The target is a transcriptional repressor from Pseudomonadota.

Target sequence: MMSKSLTKNQTLVLDTLMASPKPQTAYSLLDQLKEHGLKAPPQIYRALEKLLELGLIHKLESINSFVACQHHDCAHQIAGFAICDGCDRVAEIIDDRLELQIYAVAKTAGLVPKKSTMEIHGLCSSCEGSKA

Starting binder: DNHPSPDLLDLIKFIGASIKLIAELIKNGAPKEEILAELQDSIDFYKEQYDITKAQGNSKDIQIMLALMESIIDAFEKLYKKVAN

All structures and binding outcomes here are computational predictions, and none has been measured.

Trial 1 makes D41->Y in the binder's second helix, and predicted binding is reduced. D41 rests against target P42 and forms a salt bridge with target R46. Tyrosine is bulkier and uncharged, so losing the bridge is a likely cause, though the variant's own contacts cannot be modelled reliably.

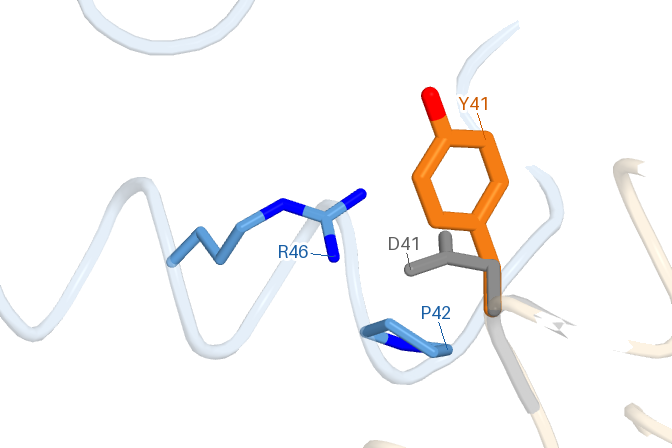
D41->Y laid onto the starting pose near target P42 and R46, with the old side chain gray, the new one orange and target residues blue. The close-ups each come from a single predicted structure, whose polar contacts are dashed; the discussion ignores those that don't recur across predictions.

Trial 2, F45->H on the same helix, gives weaker predicted binding. Binder F45 lies against target P42 and Y45, whose rings offer a nonpolar surface. Histidine's placement is uncertain, but a smaller, more polar ring probably covers that surface less well.

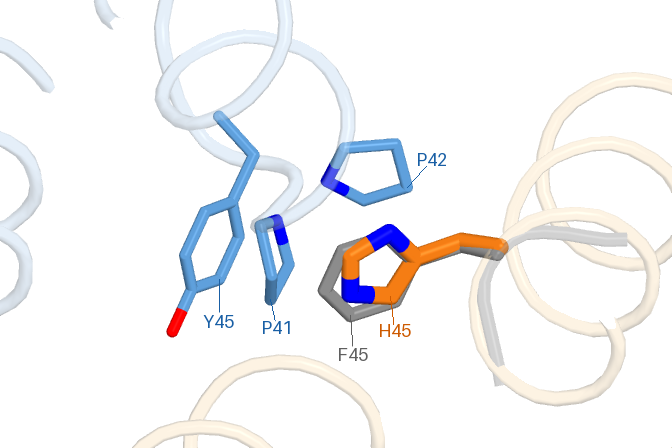
Binder F45->H beside target P41, P42 and Y45.

In trial 3, F14->N in the first helix is predicted to destabilize the complex greatly. F14 sits in a hydrophobic patch formed by target A26, Y27, L30, P41 and Y45. A short, polar asparagine would presumably leave that patch poorly filled and bury an amide without good partners.

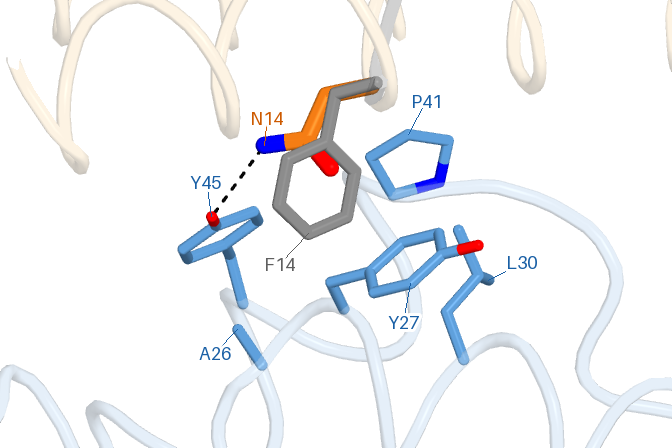
F14->N among target A26, Y27, L30, P41 and Y45.

Trial 4 tries P6->I at the start of the first helix, and predicted binding is essentially unchanged. Proline touches target Y45, while isoleucine makes no lasting contact, suggesting that this interaction contributes little. The running best keeps P6.

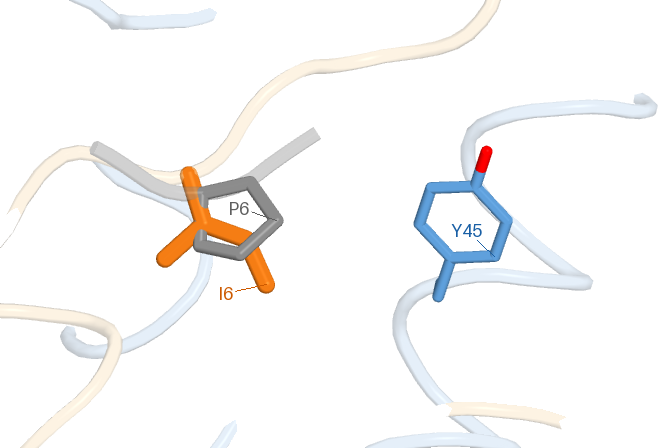
P6->I near target Y45.

With D10->V in trial 5, predicted binding is much weaker. From the first helix, D10 makes a hydrogen bond to target N64. Valine's side chain cannot replace that bond, and its branched shape is not ideal in a helix. Either could contribute.

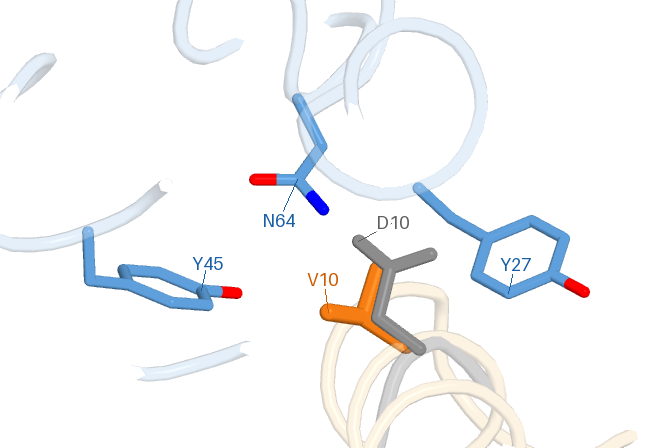
D10->V laid onto the starting pose, with target Y27, Y45 and N64.

Trial 6, D41->E, leaves predicted binding about the same. Glutamate retains the contact with target P42 and the salt bridge to R46, and also lies against that arginine. The site seems to tolerate extra length when the charge is preserved, but the mutation is not carried forward.

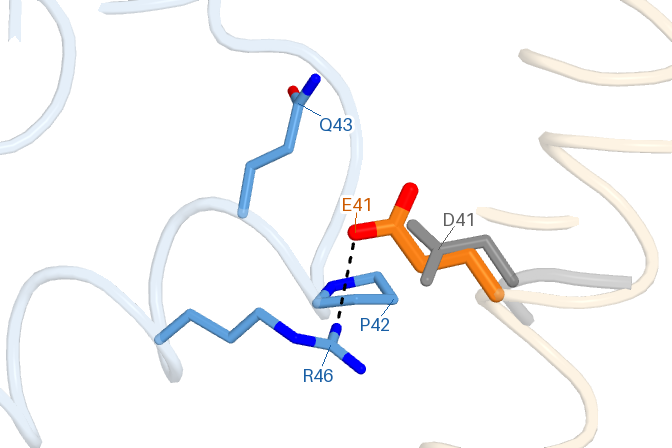
D41->E with target P42, Q43 and R46.

Trial 7 introduces F45->W, and predicted binding is sharply reduced. No dependable bound arrangement emerges. The larger indole may simply not fit where phenylalanine meets target P42 and Y45.

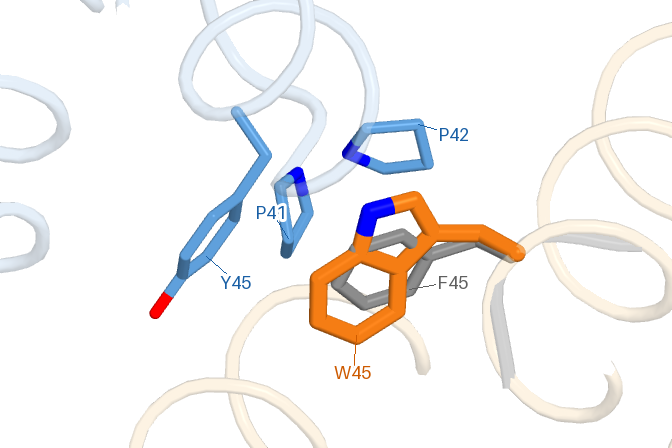
Binder F45->W laid onto the starting pose, beside target P41, P42 and Y45.

L21->G, in trial 8, is predicted to destabilize the complex severely. L21 reaches from the first helix to target loop residues K39 and A40. Glycine removes the side chain that makes those contacts and tends to loosen helices, so both packing and backbone stability may suffer.

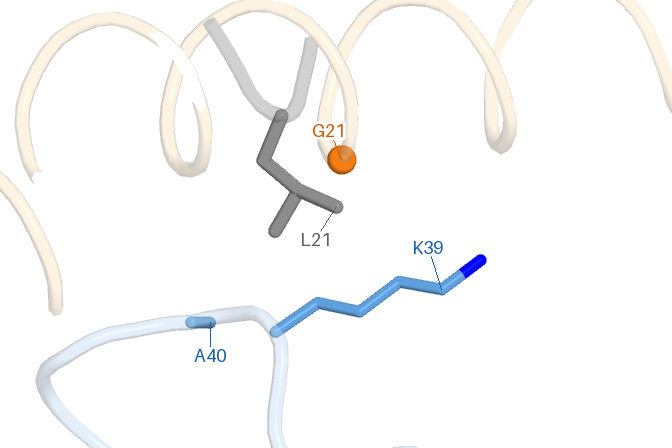
L21->G next to target K39 and A40.

Trial 9 combines E24->F in the first helix with E38->V in the second, and predicted binding is far weaker. E24 forms a salt bridge with target K39, whereas E38 only grazes target A40. The lost charge pair is a plausible cause, but neither mutation is tested alone.

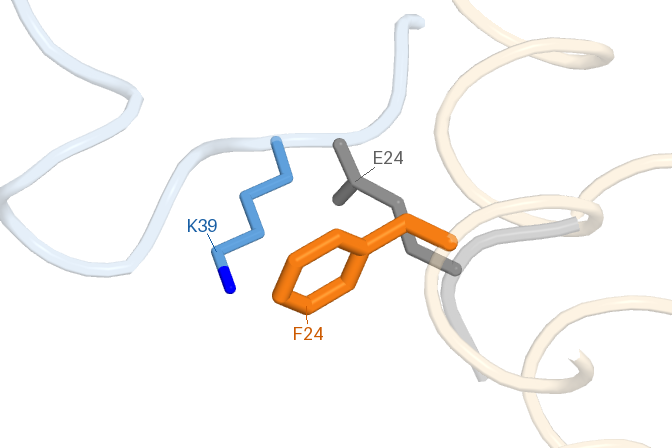
E24->F near target K39.

Trial 10 pairs K13->I with F45->Y, and predicted binding is greatly reduced. K13, in the first helix, lies against target Y27, and isoleucine is shorter and uncharged. At binder position 45, tyrosine adds a hydroxyl to the ring that meets target P42 and Y45. Lost reach or a poorly accommodated hydroxyl could be responsible, and the effects cannot be separated.

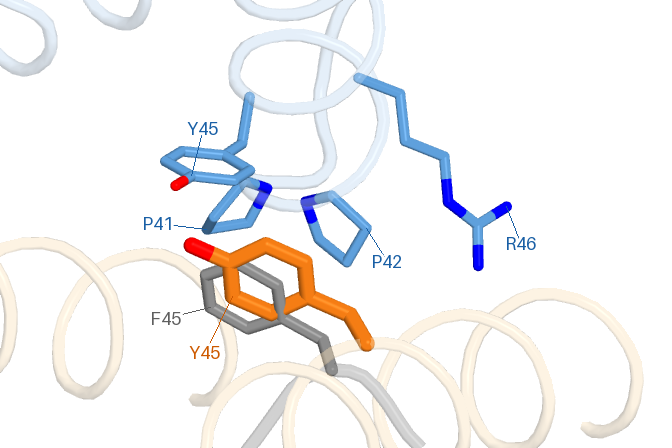
Binder F45->Y with target P41, P42, Y45 and R46.

In trial 11, S5->A in the loop before the first helix weakens predicted binding. Serine has only glancing contacts with target Y45, K59 and N64, which do not explain the result. Serines in such places often cap a helix, so the cost might lie within the binder.

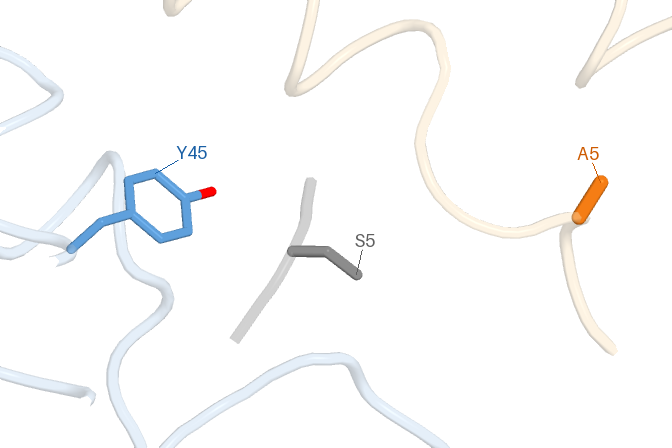
S5->A laid onto the starting pose near target Y45.

Trial 12 makes D41->N, and predicted binding is much weaker. Asparagine is nearly the same size as aspartate but cannot form a salt bridge with target R46. Since glutamate is tolerated and both neutral replacements fare worse, negative charge appears to be what this position needs.

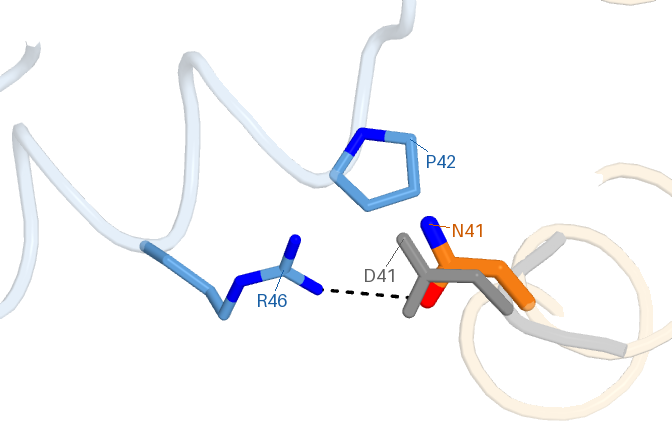
D41->N beside target P42 and R46.

Trial 13 places Q56->K in the second helix, and predicted binding is improved. Neither side chain contacts the target consistently here, so direct interactions do not account for the gain, although longer-range electrostatics might. This variant replaces the starting binder as the running best.

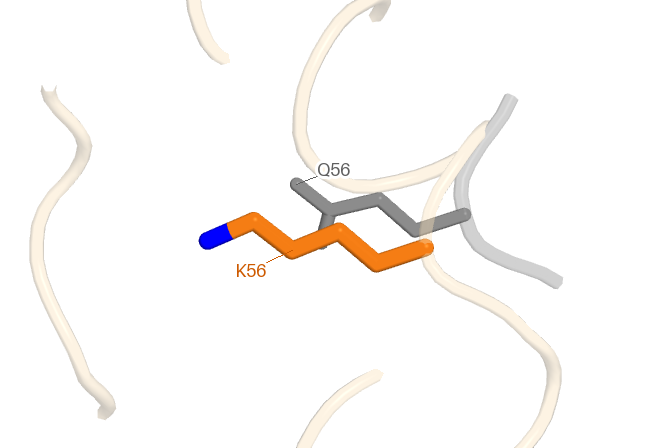
Q56->K, with no target residue close enough to be drawn.

F14->L, added in trial 14, is predicted to stabilize the complex. Leucine keeps the contacts with target Y27, P41 and Y45, while those with A26 and L30 drop out in this model. Unlike asparagine, it preserves the hydrophobic character of the position, and its smaller size may let the helix settle more comfortably. L14 joins K56 in the running best.

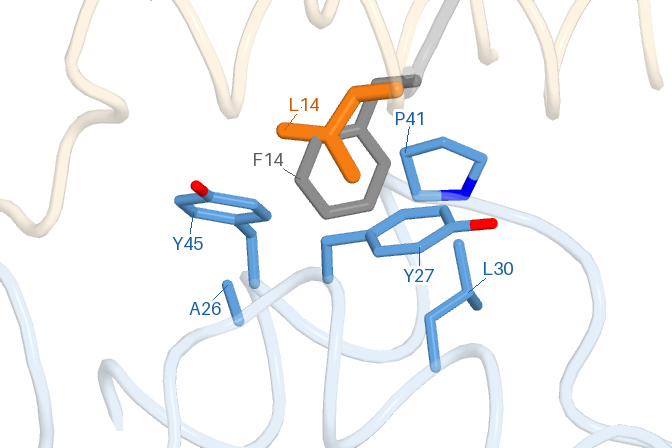
F14->L among target A26, Y27, L30, P41 and Y45.

Trial 15 tries L14->W, and predicted binding is far weaker. Tryptophan cannot be placed with confidence, but it probably crowds the space that leucine occupies against target Y27, P41 and Y45. Taken together, the variants at this position point to a nonpolar side chain of moderate size, and L14 stays.

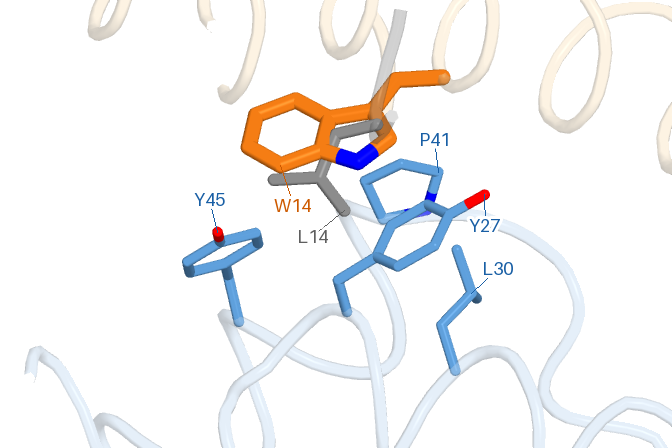
L14->W with target Y27, L30, P41 and Y45.

Trial 16 combines D7->A in the first helix with E48->K in the second, and predicted binding is stronger. Alanine touches target N64, as aspartate does. E48 puts a negative charge close to target E49, whereas K48 forms a salt bridge with it. Turning repulsion into attraction is an appealing explanation, though no variant isolates it.

Contacts shift elsewhere too. Binder D10 gains hydrogen bonds to target T25 and the backbone of Y27, and binder P6 now meets target I63. Binder H3 loses its hydrogen bond to target E49, and binder P4 no longer touches target Y45 or E49. Both mutations are kept.

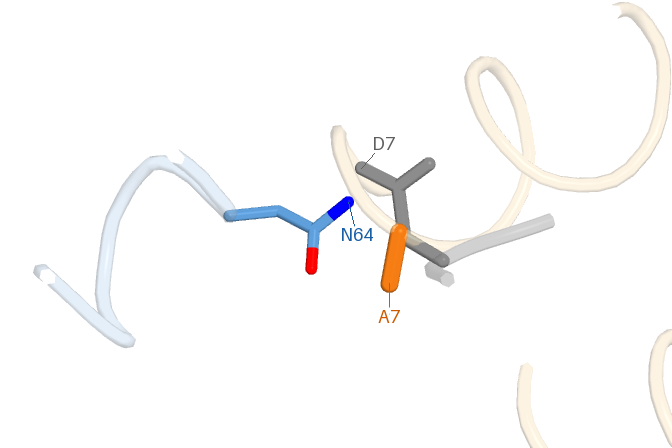
D7->A beside target N64.

The best design overall carries D7->A, F14->L, E48->K and Q56->K. Its interface is modelled with confidence, and its predicted binding is much stronger than that of the starting binder.

Final binder: DNHPSPALLDLIKLIGASIKLIAELIKNGAPKEEILAELQDSIDFYKKQYDITKAKGNSKDIQIMLALMESIIDAFEKLYKKVAN

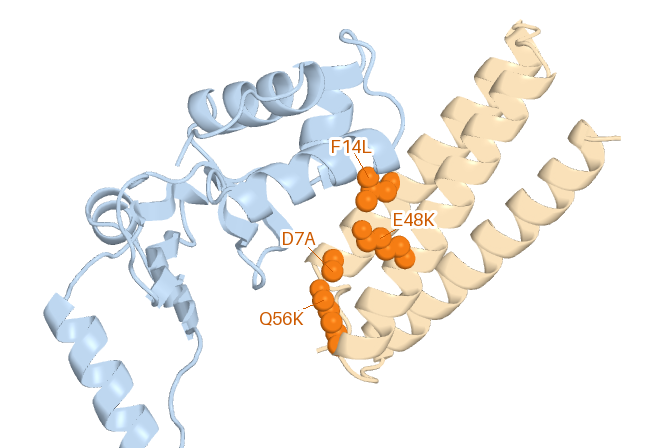
The whole final complex, with the target pale blue, the binder pale orange and the side chains that differ from the start as orange spheres.

Against this target, the predictions favor a closely sized hydrophobic center. In the final model, binder L14 covers target A26, Y27, P41 and Y45, while binder F45 meets target P41, P42 and Y45. Beside them, binder L21 rests on target K39 and A40, binder K13 on target Y27, and binder Q49 on target Y45.

Around that center, they favor matched polar groups: a hydrogen-bonding aspartate at binder position 10 for target T25, Y27 and N64, and either aspartate or glutamate at 41 for target R46. Lysine at 48, favored together with alanine at 7, pairs with target E49. Lysine at 56 reaches target E61 in the final model, although it also lies near the like-charged target K59.

The predictions argue against a small polar residue at binder position 14, tryptophan at 14 or 45, histidine at 45, glycine at 21, valine at 10 and a neutral residue at 41. They also favor keeping binder S5 and, less certainly because they change only in paired mutations, K13, E24 and E38.